# A nanobody at the surface of ankyrin repeat protein RP714

The starting design was a nanobody (VHH) modelled with all three binding loops against putative ankyrin repeat protein RP714 from *Rickettsia prowazekii*. None of these binders was made or assayed; structures and outcomes alike are predictions.

Target sequence: MPQLLTPPLSPLIIAVLNGNIEYTSELLQNGVDIDVRDKNGNSALHIAASKGYTKIATMLLLYGATIDAPNFELATPLHYAAANNYKDLTQYLLNMNANKSAVNKYN

Starting nanobody: EVQLVESGGGLVQPGGSLRLSCAASGFTLGNLIMSWVRQAPGKGLEWIGRILRNGGTTYNPSLKSLVTISRDNSKNTLYLQMNSLRAEDTATYYCAKAVFILIGDVFEPRFDYWGQGTTVTVSS

The two are predicted to dock like this:
């Protein structure tokens, strides 16, 4: 049964699921909505982190992807990178979070 | 067609303040990385700062205390607030759409579209 209330996946989600660096870059350059979520509340950054796509994750962060957004299970992209033992990506995400926390601490 | 039009330049005395505007057409400004860049007469381009989709801003450290970048998505307009202006701030100011491209293993910034610029003169 077709679900008219179930929105189709964003081209950005599809590009990231496929690991397609070039198409992801094209979409971001042209202003695609970076905050789109799949049916589980996952952003493109969640997907890149869960699959270890470090270049795609880096690109998403450069374009302003929300680093600590929780999905419907309250998991963040960092949780997925760490759970899958993606050491370099996990450290990169920690460093980006640390900079964000430093800005918020009493100025 | 994509266009960026800067405005708000003019003559201002030292110590004064000025807000520049950059009106965008042909795209949604709030989904893009936008930057301000300036060029003093006879000098090269100097990056002022950028604003990301999430509102996060990053500034040239030498200008950080003088400038604030903001955006009004309902007007599709980018702003540059400049305070405590000095003679060396005399320049043509441009807004630009920034992108990142992958060269080898490094993402490098590039400016994809430029406005025509607006001229600020700081003079007694």
């Amino acid at each position: 049964m077709p679900q008219l209330l179930t929105p189709p996946l964003s081209p950005l989600i599809i590009a990231v699921l496929n690991g397609n660096i070039e198409y992801t870059s094209e979409l971001l350059q042209n202003g695609v909505d970076i905050d789109v979520r799949d049916k589980n509340g996952n952003s493109a950054l969640h997907i890149a982190a869960s699959k270890g796509y470090t270049k795609i994750a880096t690109m998403l962060l450069l374009y302003g992807a929300t680093i600590d957004a929780p999905n419907f299970e309250l998991a963040t992209p960092l949780h997925y990178a760490a759970a899958n033992n993606y050491k370099d990506l996990t450290q990169y995400l920690l460093n980006m979070n640390a900079n964000k926390s430093a800005v918020n601490k009493y100025n | 067609e994509v266009q960026l039009v800067e405005s708000g330049g003019g003559l201002v005395q030292p110590g004064g303040s000025l807000r520049l505007s950059c009106a965008a057409s042909g795209f949604t400004l709030g989904n893009l990385i936008m930057s301000w860049v300036r060029q003093a007469p006879g000098k090269g381009l100097e990056w002022i700062g950028r604003i990301l989709r999430n509102g996060g801003t990053t500034y040239n450290p030498s200008l950080k205390s003088l400038v604030t970048i903001s955006r009004d998505n309902s007007k599709n307009t980018l702003y540059l607030q400049m305070n405590s202006l000095r003679a060396e701030d005399t320049a043509t100011y441009y807004c630009a759409k920034a992108v990142f491209i992958l060269i080898g293993d490094v993402f490098e910034p590039r400016f994809d579209y430029w406005g025509q610029g607006t001229t600020v003169t700081v003079s007694s």

Numbering runs sequentially along each chain, without an antibody numbering scheme.

In CDR1, Asn31 and Leu32 lay against target Gly31, and Ile33 met target Tyr63. CDR2 faced the target's loops, with Arg53 near Asp33 and Asp35, and both Leu52 and Asn54 on Gly64. CDR3 covered the helices: Lys97 and Val99 met target Gln29, Asp105 paired with target Lys55, and Phe100 and Phe107 shared a largely nonpolar patch formed by target Thr58, Met59, Leu62 and Tyr63.

## The Gly31 loop and the helical patch

The first design combined N31H and F107Q. Binder Asn31 had hydrogen-bonded to the backbone of target Gly31, while Phe107 had rested on target Thr58, Met59 and Leu62. Predicted affinity was far lower, and the start remained the incumbent, meaning the best design so far. No reliable pose emerged. Putting a polar amide on a nonpolar patch was a plausible cause, but the two changes were not separated.

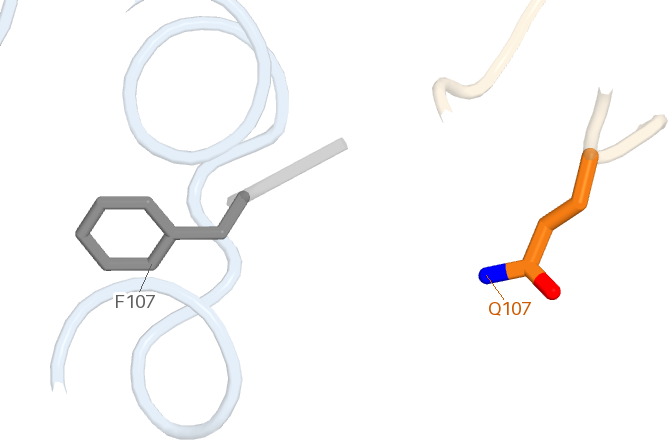
F107Q, with the old binder overlaid on the new pose and no target residue near enough to draw; close-ups show old side chains in gray, new ones in orange and target residues in blue. Each close-up shows one of several predicted models, with close polar atoms joined by dashes; the text counts only contacts that most of the models share.

## CDR2 and the target's loops

Next came L52T with R53S. Binder Leu52 had touched target Gly64, and Arg53 had lain against target Ile34 while forming salt bridges to Asp33 and Asp35. The pair came out ahead in the prediction and became the incumbent. Thr52 reached target Tyr63 as well as Gly64, and Ser53 hydrogen-bonded to the Tyr63 backbone. Binder Asn54 traded its packing on Gly64 for a hydrogen bond to Asp35. Smaller residues may have let the loop settle better, and exposed salt bridges often contribute little.

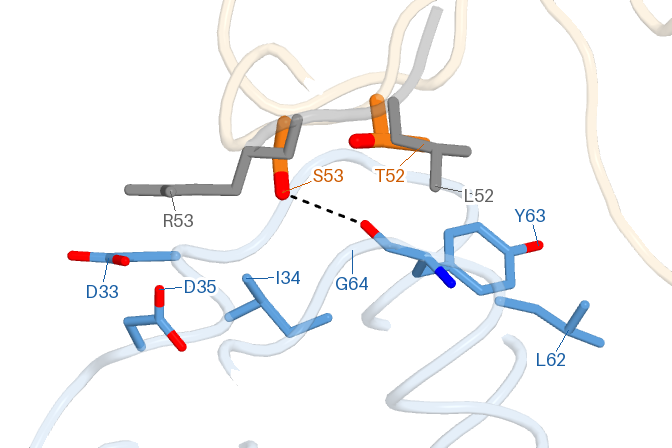
L52T and R53S beside target Asp33, Ile34, Asp35, Leu62, Tyr63 and Gly64.

N31K alone then replaced the binder asparagine bonded to target Gly31. Computed binding stayed about level, so the incumbent stood. Lysine still touched Gly31 but made no hydrogen bond, and binder Thr52 and Ser53 lost their contacts with target Tyr63. Those interactions were apparently dispensable here, or their loss was offset.

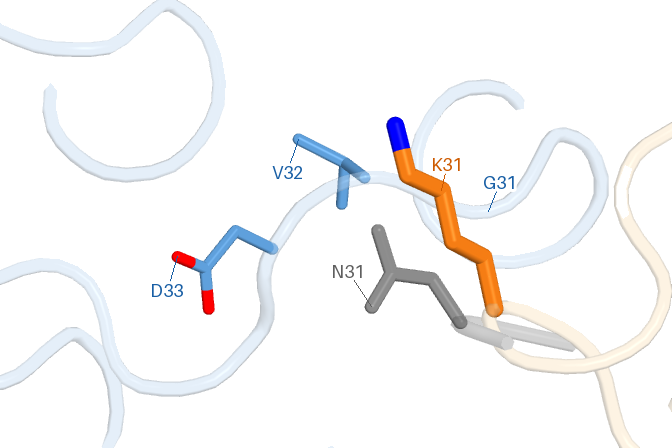
N31K beside target Gly31, Val32 and Asp33.

## Around Asp35, Gln29 and Gly31

Another design paired N54W with V99T. Binder Asn54 had hydrogen-bonded to target Asp35, Thr66 and the Gly64 backbone, and Val99 had leaned on target Gln29. This design fell far behind in the prediction and was dropped. It could not be placed with confidence. Tryptophan may have been too bulky for that polar site, although the added hydroxyl at position 99 could also have mattered.

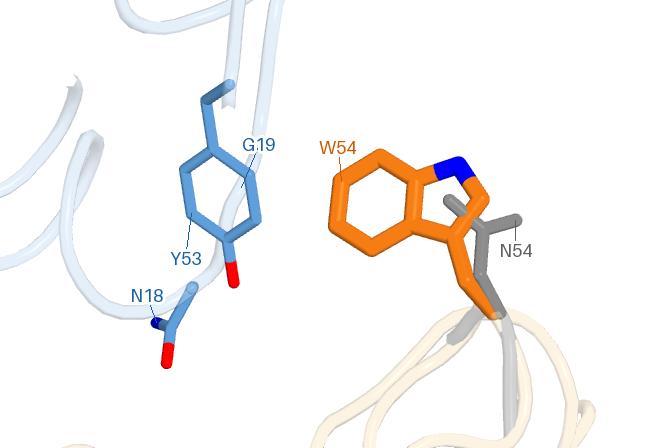
N54W, with the old binder overlaid on the new pose and target Asn18, Gly19 and Tyr53 drawn.

N31K returned alongside E108R. Binder Asn31 had contacted target Gly31, whereas Glu108 had no lasting partner on the target. Predicted affinity was essentially unchanged, and neither change was kept. Lys31 rested on Gly31 without a hydrogen bond, Ser53 again lost its bond to target Tyr63, and Arg108 found no stable contact. The charge reversal probably lay too far outside the interface to register.

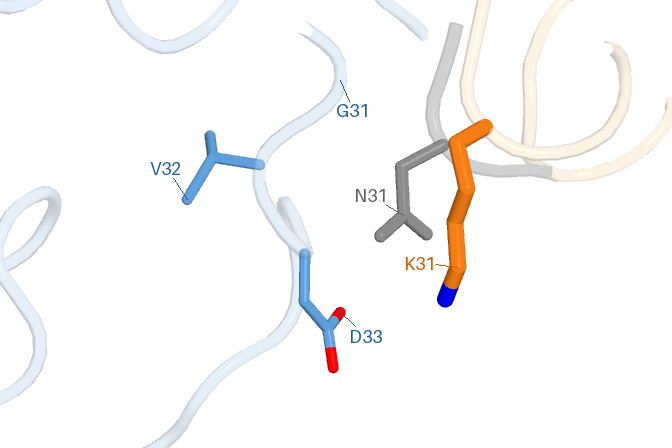
N31K in the paired design, with target Gly31, Val32 and Asp33.

## CDR3 at Lys55 and Gln29

D105Y exchanged the binder aspartate that formed a salt bridge with target Lys55 for a tyrosine. Computed binding went down sharply, leaving the incumbent in place. The model gave no dependable pose. Because this change came alone, it showed that position 105 was sensitive, probably because Lys55 needed a negative partner or because the ring did not fit.

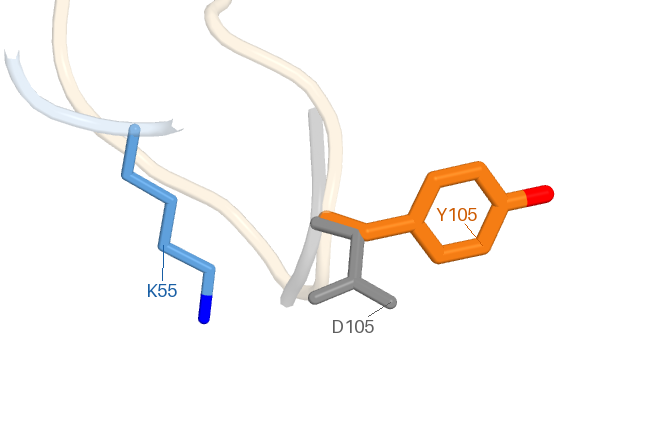
D105Y with target Lys55.

V99L lengthened the binder side chain lying against target Gln29. The change was expected to reduce affinity and was not retained. Leucine still touched Gln29, but binder Lys97 lost its hydrogen bond to that residue's backbone. The extra bulk may have shifted the loop, preserving one contact at a neighbor's expense.

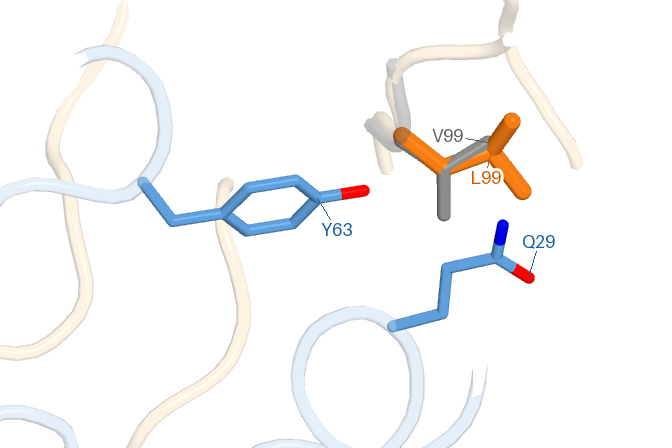
V99L with target Gln29 and Tyr63.

## Between Tyr63 and Asp35

T52L restored the starting leucine where binder Thr52 had touched target Tyr63 and Gly64. The prediction put it about even with the incumbent, so threonine stayed. Leu52 touched only Gly64, while binder Asn54 regained its packing there and lost its bond to target Asp35. Since this design differed from the start only by R53S, that change probably supplied most of the earlier gain.

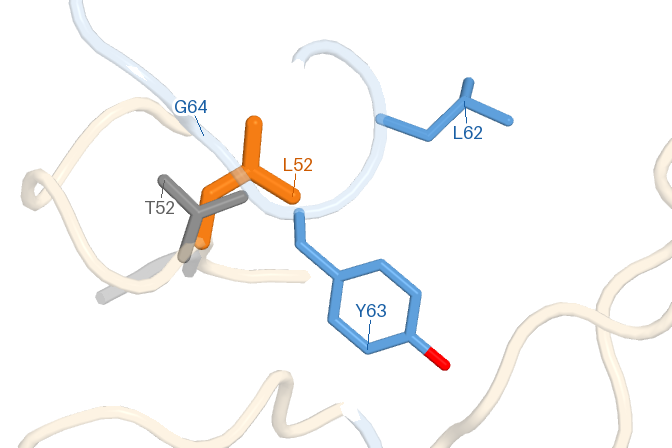
T52L with target Leu62, Tyr63 and Gly64.

I33L and N54K were introduced together. Binder Ile33 had sat against target Tyr63, and Asn54 had bonded to target Asp35, Thr66 and the Gly64 backbone. Predicted affinity was higher, making this the incumbent. Leu33 kept the Tyr63 contact, while Lys54 lay along Asp35 and formed a salt bridge with it in place of the asparagine's hydrogen bonds. Binder Ser53 lost its bond to Tyr63. The new charge pair was a plausible explanation, but a better fit by leucine could not be excluded.

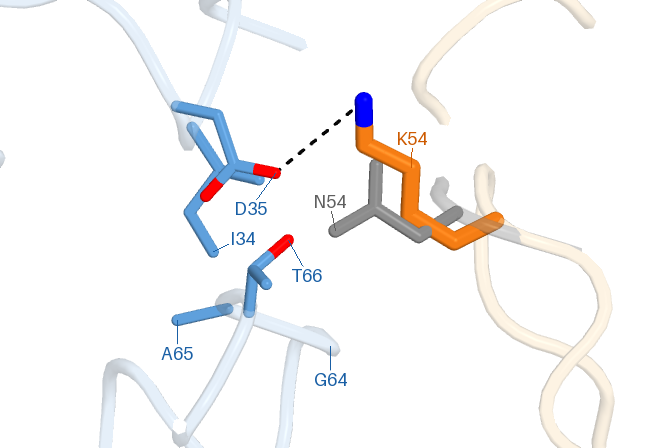
N54K with target Ile34, Asp35, Gly64, Ala65 and Thr66.

## The helix from Lys55 to Tyr63

F100W and D105E each enlarged a side chain while preserving its chemical class. Binder Phe100 had covered target Leu62 and Tyr63, with its backbone hydrogen-bonded to Tyr63, and Asp105 had paired with target Lys55. The design came out far behind in the prediction and was set aside. No trustworthy arrangement of the complex remained. Either the larger ring or the longer acid may have upset a close fit.

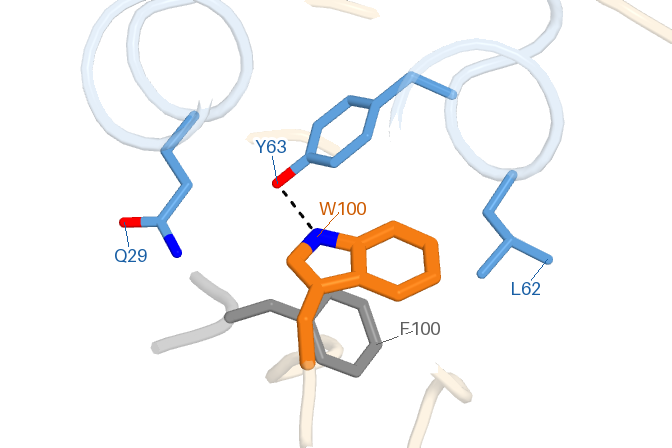
F100W with target Gln29, Leu62 and Tyr63.

## CDR1 and the base of CDR3

N31K was now applied to the incumbent carrying Leu33 and Lys54. Here binder Asn31 had touched target Gly31 and Val32 and bonded to the Gly31 backbone. Computed binding went up, and the change was carried forward. Lys31 merely rested on Gly31, so the contacts did not explain the gain. Attraction to nearby target Asp33 was conceivable, but the same change had twice been neutral, so any benefit seemed to depend on the surrounding binder residues.

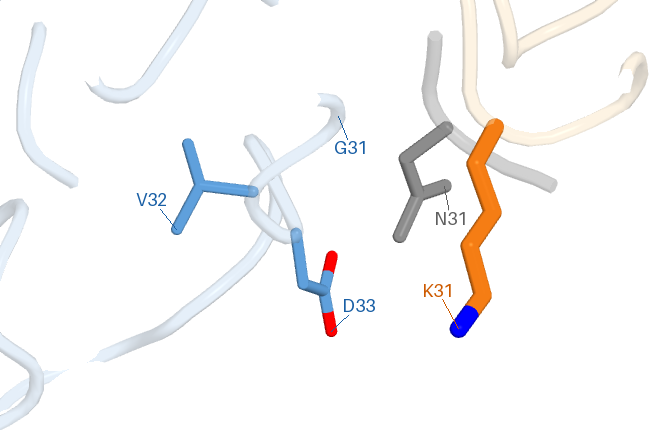
N31K near target Gly31, Val32 and Asp33.

D112P altered a binder residue at the base of CDR3 that had no persistent contact with the target. It was expected to enhance affinity slightly and joined the incumbent. Proline made no lasting contact either. It may have acted indirectly, by stiffening the loop or removing a negative charge.

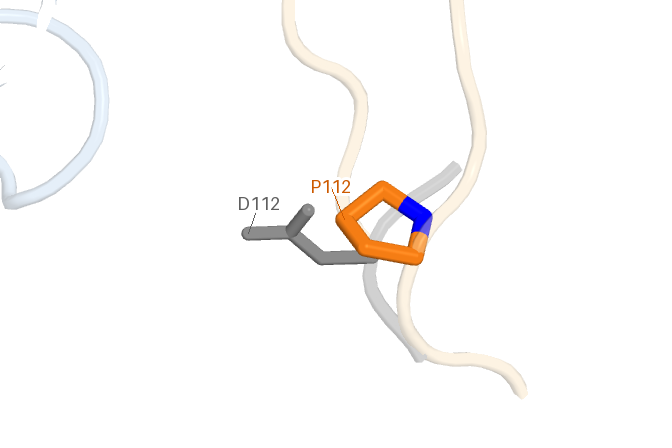
D112P, with no target residue near enough to draw.

## Around Leu62

F100M put a flexible side chain in place of the binder ring on target Leu62 and Tyr63. Predicted affinity was slightly lower, so phenylalanine stayed. Methionine preserved that packing and the backbone hydrogen bond. Elsewhere, binder Lys31 regained a Gly31 contact that had lapsed in the incumbent, and binder Lys64 touched target Tyr106 and bonded to its backbone. These additions brought no net benefit, perhaps because a flat, rigid ring suited the patch a little better.

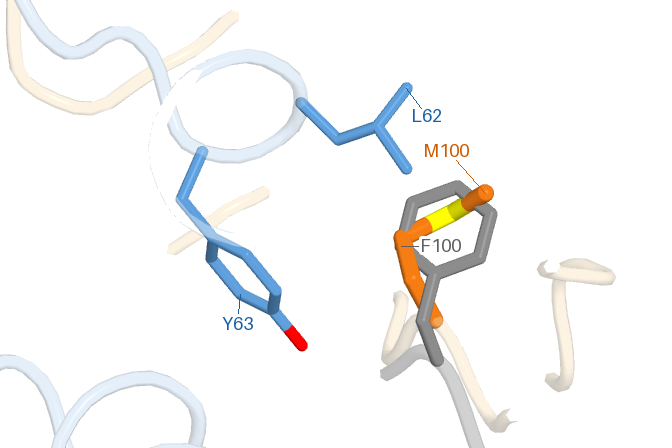
F100M with target Leu62 and Tyr63.

R50W replaced a binder arginine that had only grazed target Leu62. Computed binding hardly moved, and the incumbent was retained. Tryptophan established no consistent contact, and binder Lys54 lost its packing against target Asp35. Position 50 seemed too peripheral for an aromatic ring to help.

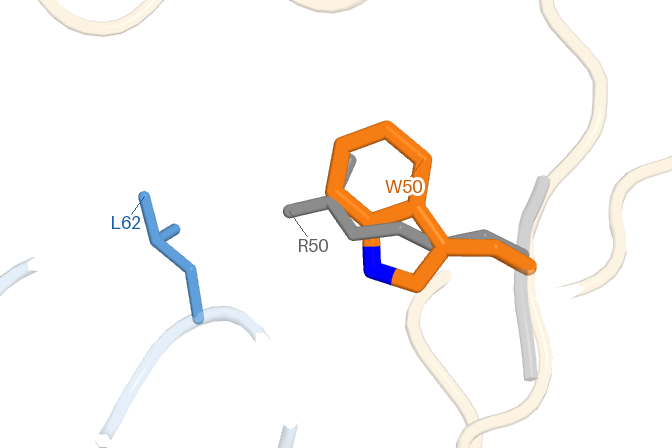
R50W with target Leu62.

## The interface as a whole

The best design overall carried N31K, I33L, L52T, R53S, N54K and D112P. It came out far ahead of the start in the prediction, and its interface was modelled with moderate confidence.

Its sequence: EVQLVESGGGLVQPGGSLRLSCAASGFTLGKLLMSWVRQAPGKGLEWIGRITSKGGTTYNPSLKSLVTISRDNSKNTLYLQMNSLRAEDTATYYCAKAVFILIGDVFEPRFPYWGQGTTVTVSS

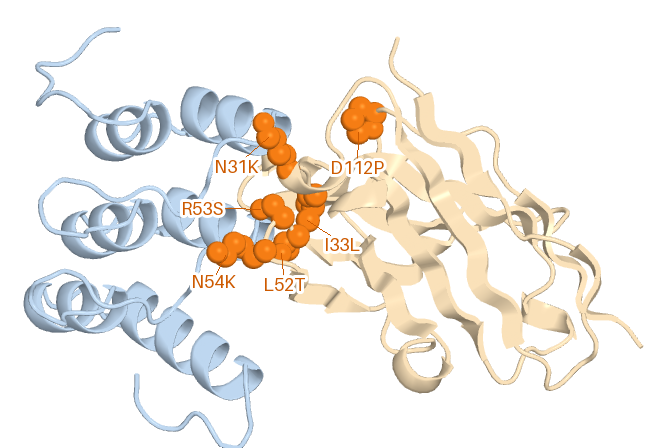
The whole final complex, with the target pale blue, the binder pale orange and the side chains that differ from the start as orange spheres.

On the target's helices, the predictions favored nonpolar cover beside a charge pair: binder Phe100 and Phe107 around target Leu62, Leu33 on target Tyr63, and Asp105 opposite target Lys55, which binder Leu102 also touched. At target Gln29, they preferred compact Val99 to leucine, with the backbone bond from binder Lys97 intact.

Against the target's loops, they favored a small serine over arginine at binder position 53 and accepted threonine or leucine at 52. Lys54, facing target Asp35, was favored in combination with Leu33, and Lys31 helped only once that pair was present. Away from the contacts, Pro112 added a little, while the changes at 50 and 108 offered nothing evident.

The clearest single change to avoid was tyrosine in place of Asp105. The predictions also argued for caution with a polar residue at 107 and with tryptophan at 54 or 100, although each of those was seen only alongside another change.